Swapping residues in an antibody Fv against a thioredoxin family protein

The target, a thioredoxin family protein from Pseudoxanthomonas: MKKLSSLATMLAACVFAAACSPNVQADPVQPTQTRPAPMAPDFKGIDNWINSSPKNLQDLRGKVVLVEFWTYSCINCVRVMPHVKQWHAKYKDQGLVVIGVHTPEYGYEKKLSNLRAAVQRLGITYPVAQDNGYETWNAYGNRYWPAMYLIDQQGRIVYQHFGEGQYEETEAMIRTLLSSGSVSQRPATSR

The starting Fv, with heavy (HC) and light (LC) chains each numbered sequentially: VH: QVQLKESGPGLVQPSQTLSLTCTVSGFSLTKYMVNWVRQATGRGLEWMGGVLAQGIPSYNSALKSRLTITRDTSKSQVFLKMHSLQSEDTATYYCARFYYTNGPQGEMKAAWGQGTTVTVSS VL: DIQMTQSPASLSASLGETVTIECRASEDIRKYVAWYQQKPGKSPQLLIYNANKLHTGVPSRFSGSGSGTQYSLKINSLQSEDVASYFCQHPNIWSTTFGGGTKLELK

Here is the predicted structure of the unmutated complex.
Amino acid sequence: MKKLSSLATMLAACVFAAACSPNVQADPVQPTQTRPAPMAPDFKGIDNWINSSPKNLQDLRGKVVLVEFWTYSCINCVRVMPHVKQWHAKYKDQGLVVIGVHTPEYGYEKKLSNLRAAVQRLGITYPVAQDNGYETWNAYGNRYWPAMYLIDQQGRIVYQHFGEGQYEETEAMIRTLLSSGSVSQRPATSR
Amino acid sequence: QVQLKESGPGLVQPSQTLSLTCTVSGFSLTKYMVNWVRQATGRGLEWMGGVLAQGIPSYNSALKSRLTITRDTSKSQVFLKMHSLQSEDTATYYCARFYYTNGPQGEMKAAWGQGTTVTVSS
Amino acid sequence: DIQMTQSPASLSASLGETVTIECRASEDIRKYVAWYQQKPGKSPQLLIYNANKLHTGVPSRFSGSGSGTQYSLKINSLQSEDVASYFCQHPNIWSTTFGGGTKLELK
Repeated sequence: MKKLSSLATMLAACVFAAACSPNVQADPVQPTQTRPAPMAPDFKGIDNWINSSPKNLQDLRGKVVLVEFWTYSCINCVRVMPHVKQWHAKYKDQGLVVIGVHTPEYGYEKKLSNLRAAVQRLGITYPVAQDNGYETWNAYGNRYWPAMYLIDQQGRIVYQHFGEGQYEETEAMIRTLLSSGSVSQRPATSR
Repeated sequence: QVQLKESGPGLVQPSQTLSLTCTVSGFSLTKYMVNWVRQATGRGLEWMGGVLAQGIPSYNSALKSRLTITRDTSKSQVFLKMHSLQSEDTATYYCARFYYTNGPQGEMKAAWGQGTTVTVSS
Repeated sequence: DIQMTQSPASLSASLGETVTIECRASEDIRKYVAWYQQKPGKSPQLLIYNANKLHTGVPSRFSGSGSGTQYSLKINSLQSEDVASYFCQHPNIWSTTFGGGTKLELK
């Protein structure tokens, strides 16, 4: 009976399909709140870096890292950018590292010369990682332009936001993370 | 009520500088890009450039050597200056706003001015 | 920069016919194509956005299709008020590009 096995499989699939109902309760959030936040994926398959040498998250332990996925022809990304630039300027000496992961939407956005020109036009001074192959985008499971991920001093993603808006909440999270790390940055060994 | 209105001289001489004004209402220049687009009689539309919500200009590469776009956000005005006019610059000049309500996945909106005709003639 | 190549440049058709206007992008533009109607002496008006989405208030006899580099505007059951020029556009804050246009006339 192969047909009986297929029917049993279909019945099991129907049970799982019912679990996908949008009227399912929100309790799945509570199990994730009792677990450590997931480790942020590293930067993978970066073609070129602009405004810095190559970075990796292991070397950024002890820093708060804001990873922003963007592309230079995206109007929503360009609208968000004054806020990101302001946070970089305001907090870089307090332990914030901003990394703009440029993941192209169009083929012409893959050209390094075009990206360098856009970085200059937009006045971006923080590191930019060229993600033409989508490897970093896919490692984060990202689906949006713009998207922001805040990574704590231990390398865990603790906050994320997709699209425009939520600037006050994002900045408040940056300050909270920076405050929690300031005591651990005072090594008695400096001399 | 989103509105855009072009104004400026209708007749200019070759080699002179064109100066046009786009006056907008119903939206803030600090939130929306405004574009300049021209159309010679019986011809297609040519995007000339625009000014982004942050005040950063964007130019058609073919025109940028003689084109300057600026704005005054307090007066809700966008300005176009184009140097070294020639007869092929005779056109109707439009200002326009193109945008998506929720980014590229959202609804696109477009608003155009009525246009102003500029003739470049000796 | 993206080039938009529009064809035909002019088109003559009878009332009640279905007409199709083509637009080809020089590379994949992911359906970010708008179509405009411009009646004589008037400003362009948006018909279609994102390749196939009808702008509010546009008659349903207008439709758009396509993906990648190939896009089309179709007018079913042509009416006299459809006499106009039609343009495709790839909107881009750094380099917006229009097709060359199609002038539609009645036979």

All structures and binding outcomes here are computed predictions, and none comes from an experiment.

1. HC Thr101, in CDR-H3, has no steady contact with the target. What happens if it becomes Asn? Result: the design ranks about level with the starting Fv, which remains the template. The pose shifts, but Asn only grazes target Asn76.

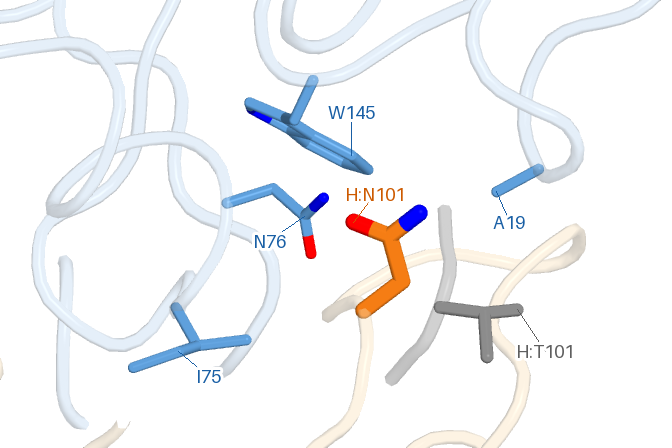
HC Thr101 to Asn near target Ile75 and Asn76, with the old side chain gray, the new one orange and target residues blue. Dashes in these pictures mark polar contacts in a single prediction; the text counts only contacts that most of the models share.

2. In CDR-L3, LC His90 rests against target Tyr106, and LC Ile93 against target Ile75 and Val78. How do His90 to Ile and Ile93 to Tyr fare together? Result: the design ranks far lower, with no reliable pose. Tyr may crowd the hydrophobic patch, but either swap could be responsible.

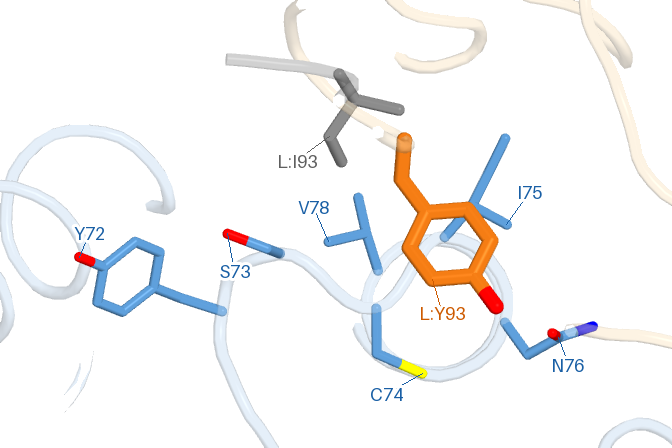
LC Ile93 to Tyr beside target Ile75 and Val78.

3. HC Asn102 has no steady partner, while LC Asn92 hydrogen-bonds to target Ser73 and Tyr108. What about HC Asn102 to Arg, LC Asn92 to Leu and LC Ile93 to Thr? Result: it ranks much lower, and the complex cannot be placed confidently. Polar Thr may suit the hydrophobic patch poorly, though its effect is not isolated.

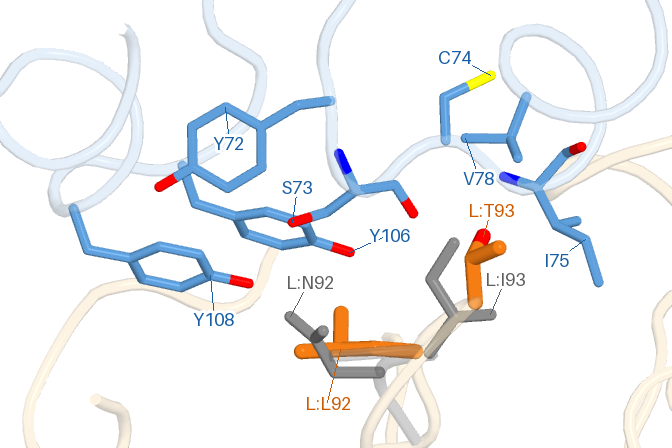
LC Asn92 to Leu and Ile93 to Thr near target Ser73, Ile75 and Tyr108.

4. HC Ala53, in CDR-H2, makes no lasting contact. What does Ala53 to Glu do? Result: the modelled interaction gets stronger, and this becomes the template. In a shifted pose, Glu lies against target Arg79 and forms a salt bridge. It probably supplies the reach and opposite charge that Ala lacks.

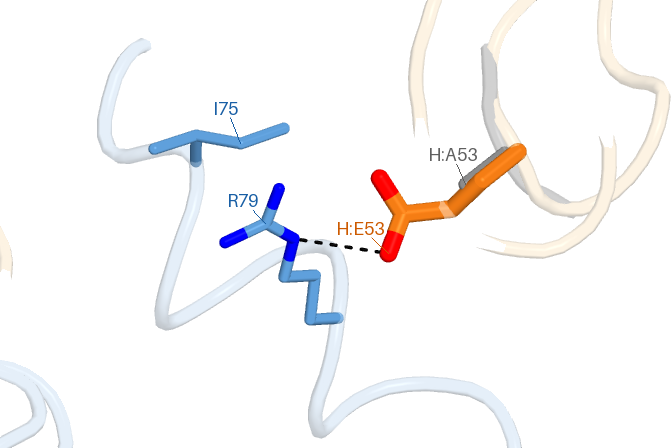
HC Ala53 to Glu with target Ile75 and Arg79.

5. LC Ile29, in CDR-L1, brushes target Tyr106. What if Ile29 to Leu accompanies HC Thr101 to Asn, at that noncontacting position? Result: the design ranks higher, and both swaps carry forward. Leu still brushes Tyr106, and Asn grazes target Cys20. The pose moves, taking HC Gln54 off target Pro82 and HC Ile56 off target Leu122. These contacts do not explain the gain.

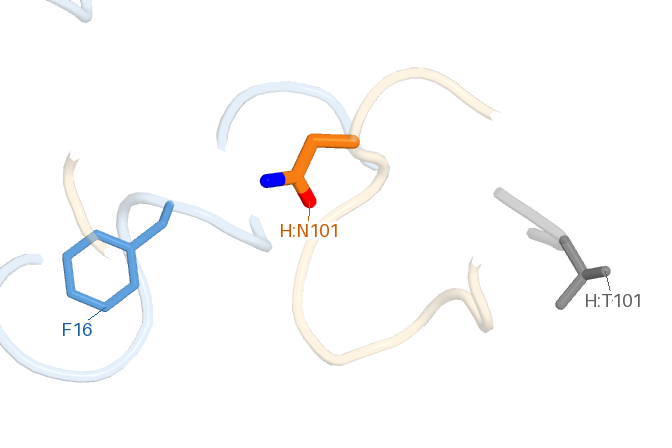
HC Thr101 to Asn with target Phe16.

6. LC Leu29 only skims target Tyr106. How does Leu29 to Gln compare? Result: it ranks lower. Gln makes the same faint contact, and the shifted pose returns HC Gln54 to target Pro82. A hydrophobic side chain here may help hold the loop's shape.

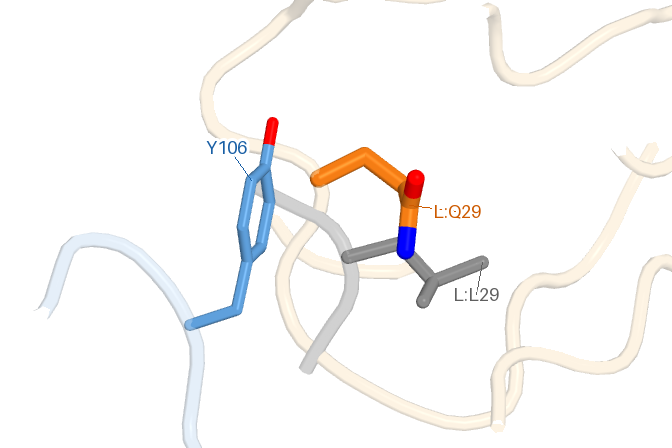
LC Leu29 to Gln beside target Tyr106.

7. HC Asn102 lightly touches target residues including Ile75. LC Tyr32 hydrogen-bonds to target Glu105 and leans on Tyr106. LC Trp94 hydrogen-bonds to the target's Tyr72 backbone and lies against Tyr72, Arg121 and Leu122. What follows from Asn102 to Gly, Tyr32 to Ile and Trp94 to Asn? Result: the modelled interaction gets much weaker. Gly and Ile make only faint contacts. Asn keeps the backbone bond and adds one to Arg121, but leaves Leu122. Losing Trp's broad ring is one plausible cost.

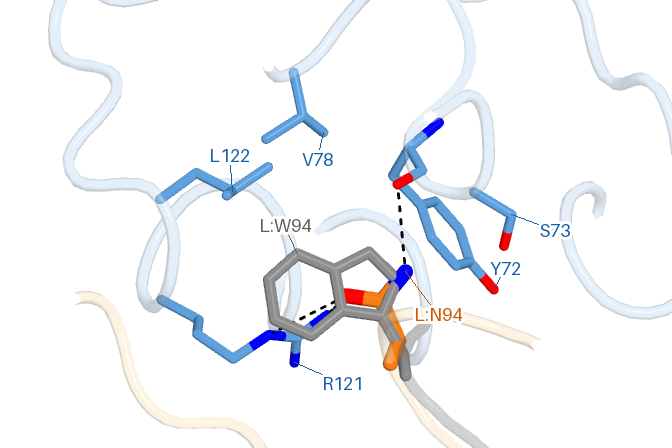
LC Trp94 to Asn among target Tyr72, Arg121 and Leu122.

8. HC Glu53 pairs with target Arg79. With the template's other swaps in place, what does Glu53 to Ala do? Result: the design ranks far lower. The pose shifts and Ala holds no steady contact, which supports the salt bridge as Glu's contribution.

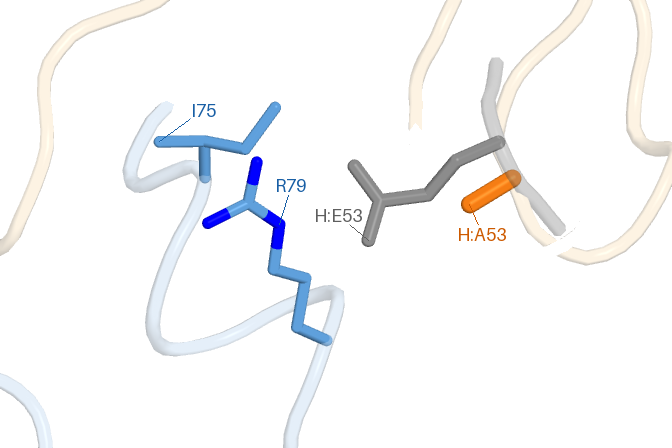
HC Glu53 to Ala with target Ile75 and Arg79.

9. HC Gln54 now grazes target Val78, Arg79 and Pro82. What about Gln54 to Glu? Result: the modelled interaction weakens sharply. Glu skims Val78 and Pro82 without pairing with Arg79. An unpartnered charge beside HC Glu53 and a nonpolar surface is probably costly.

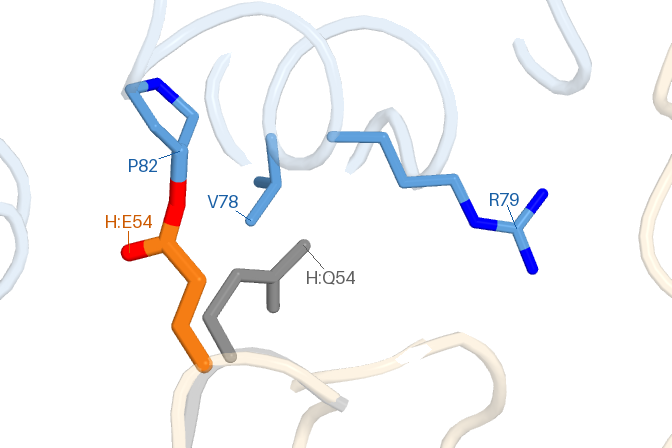
HC Gln54 to Glu near target Val78, Arg79 and Pro82.

10. LC Asn92 hydrogen-bonds to target Ser73 and Tyr108. How does Asn92 to His fare? Result: it ranks much lower. His keeps those bonds and presses against both residues, but LC Glu27 loses its backbone hydrogen bond and packing with Tyr108. The rigid ring may disturb that neighbouring contact.

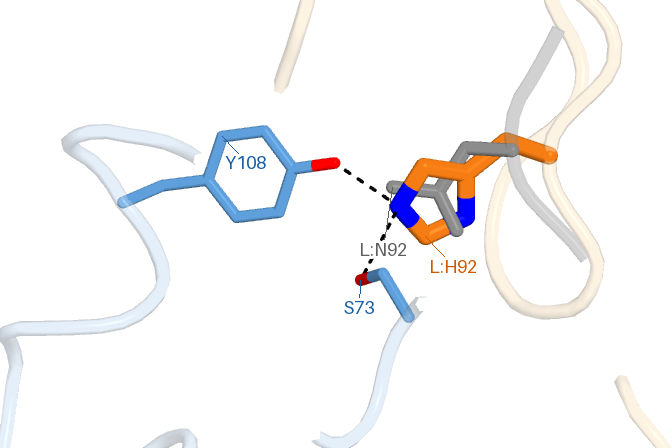
LC Asn92 to His with target Ser73 and Tyr108.

11. LC Tyr32 meets target Glu105 and Tyr106, LC Asn92 meets Ser73 and Tyr108, and LC Ile93 meets Ile75 and Val78. What if they become Pro, Thr and Leu, respectively? Result: the design ranks far below the template. Leu keeps the hydrophobic contacts, but Pro has no steady partner and Thr only faint ones. LC Glu27 again leaves Tyr108, and new HC contacts in the shifted pose apparently cannot compensate.

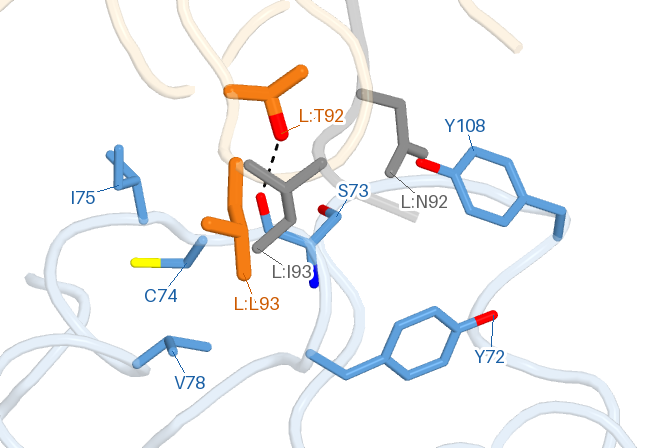
LC Asn92 to Thr and Ile93 to Leu near target Ser73, Ile75 and Val78.

12. HC Tyr100 rests on target Ile75, and HC Gln54 skims the target around Val78. What do Tyr100 to Ile and Gln54 to Ser bring? Result: a much weaker modelled interaction. Ile still meets Ile75, while Ser loses steady contact. Shorter reach at either position could be the cause.

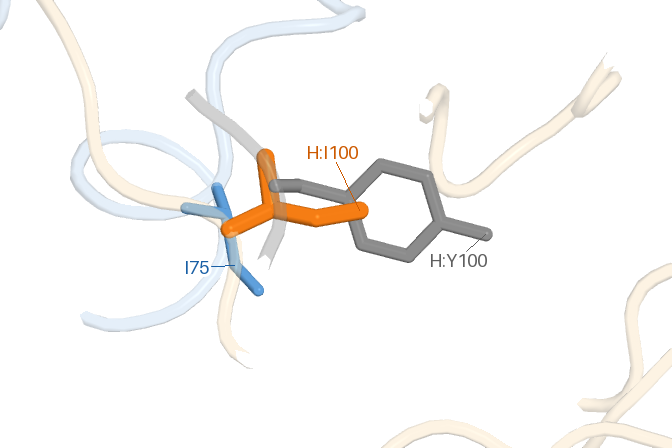
HC Tyr100 to Ile beside target Ile75.

13. HC Tyr100 and LC Ile93 both contact target Ile75. What happens with Tyr100 to Leu and Ile93 to Tyr, which trade aromatic and aliphatic roles? Result: the design ranks far lower and has no dependable pose. The patch may need particular shapes on each side, though neither swap is tested alone.

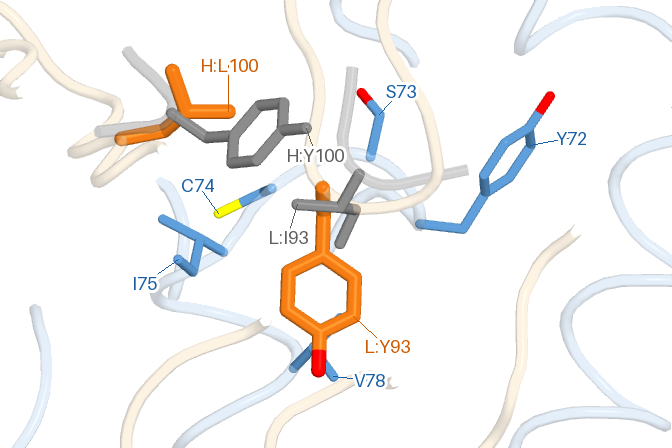
HC Tyr100 to Leu and LC Ile93 to Tyr around target Ile75 and Val78.

14. HC Tyr99 has no steady contact, LC Tyr32 hydrogen-bonds to target Glu105, and LC Asn92 to target Ser73 and Tyr108. How do Tyr99 to Asp, Tyr32 to Ser and Asn92 to Met fare? Result: the design ranks higher and becomes the template. Asp stays clear of the target, Ser lies against target Tyr106, and Met nestles against Ser73 and Tyr108. Flexible packing may make up for the lost hydrogen bonds, but no single swap can be credited.

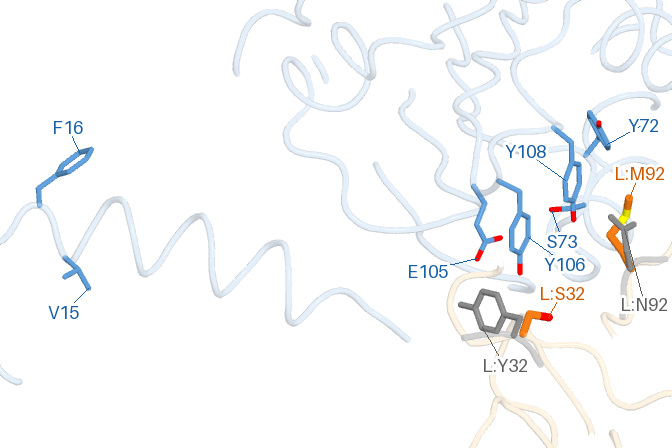
LC Tyr32 to Ser and Asn92 to Met near target Ser73, Tyr106 and Tyr108.

15. LC Leu29 brushes target Tyr106, and LC Ile93 sits against target Ile75 and Val78. What about Leu29 to Thr with Ile93 to Phe? Result: the modelled interaction gets weaker. Thr remains peripheral, while Phe spreads onto target Ser73 and Cys74. HC Tyr100 loses Ile75, and LC His90 and Met92 lose contacts with target Tyr108, suggesting that the ring crowds its neighbours.

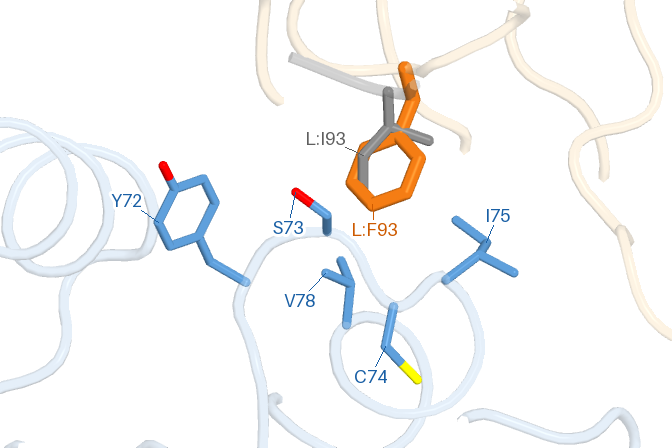
LC Ile93 to Phe among target Ser73, Cys74, Ile75 and Val78.

16. In this template, HC Gln54 lies against target Val78 and hydrogen-bonds to its backbone. What does Gln54 to Ile do? Result: it ranks lower. Ile contacts Val78 and Pro82, but its side chain cannot hydrogen-bond. The shifted pose also breaks LC Glu27's bond to the target's Gly107 backbone. These losses probably outweigh the added packing.

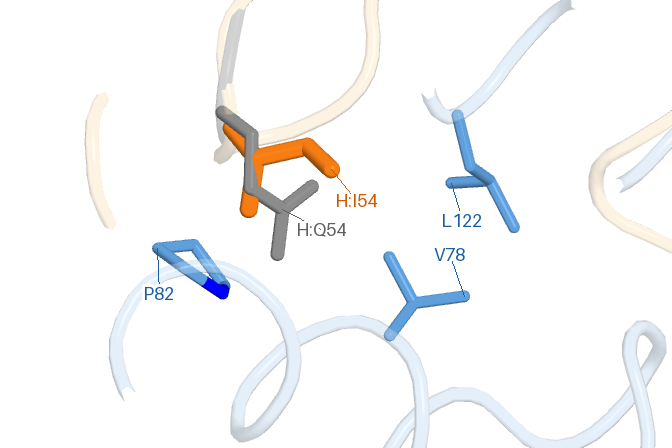
HC Gln54 to Ile near target Val78 and Pro82.

17. HC Lys31 grazes target Arg79, HC Asn102 grazes Ile75, and LC Trp94 engages Tyr72, Arg121 and Leu122. What follows from Lys31 to Pro, Asn102 to Asp and Trp94 to Leu? Result: the modelled interaction is far weaker. Pro stays marginal and Asp loses contact. Leu keeps Trp's packing partners but loses the Tyr72 backbone bond, a possible cause. As the pose shifts, HC Tyr100 also leaves Ile75.

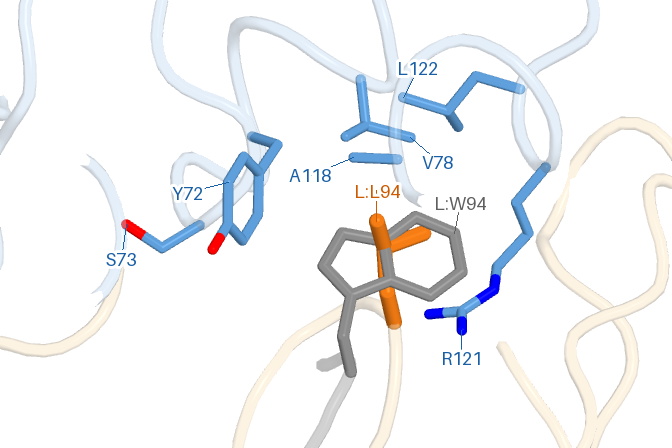
LC Trp94 to Leu among target Tyr72, Arg121 and Leu122.

Design 14 is the best overall and ranks far above the start, with a confidently predicted interface. It carries HC Glu53, Asp99 and Asn101, and LC Leu29, Ser32 and Met92.

Its sequence: VH: QVQLKESGPGLVQPSQTLSLTCTVSGFSLTKYMVNWVRQATGRGLEWMGGVLEQGIPSYNSALKSRLTITRDTSKSQVFLKMHSLQSEDTATYYCARFDYNNGPQGEMKAAWGQGTTVTVSS VL: DIQMTQSPASLSASLGETVTIECRASEDLRKSVAWYQQKPGKSPQLLIYNANKLHTGVPSRFSGSGSGTQYSLKINSLQSEDVASYFCQHPMIWSTTFGGGTKLELK

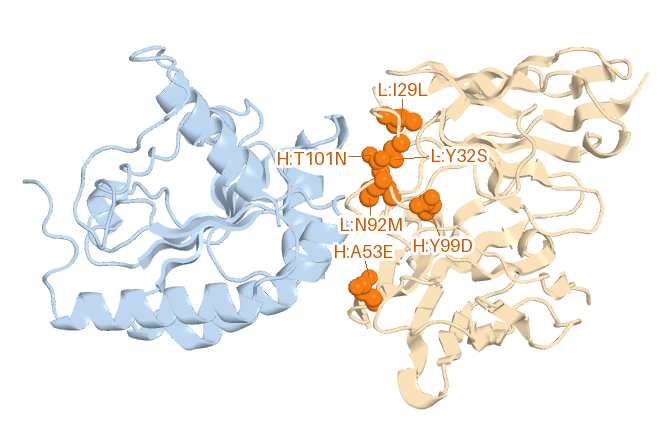
The final complex, with the target pale blue, the binder pale orange and side chains that differ from the start as orange spheres.

Against this target, the predictions favor an acid at HC position 53 to pair with target Arg79, the best-supported gain. Next door, they favor Gln54, a neutral amide that can hydrogen-bond to the target's Val78 backbone, over Glu or Ile.

Target Ile75 and Val78 appear to suit LC Ile93, with HC Tyr100 also covering Ile75. LC Trp94 offers a broad ring and a hydrogen bond donor to the target's Tyr72, Arg121 and Leu122 surface. Every design replacing these binder residues ranks lower, though always with other swaps present.

Around target Glu105 to Tyr108, the favored arrangement keeps LC Ile2, Glu27, Arg30 and His90, with small Ser32, flexible Met92 and hydrophobic Leu29. The predictions argue against rings at LC positions 92 and 93, polar residues at LC position 29, and added contacts that cost neighbouring residues theirs.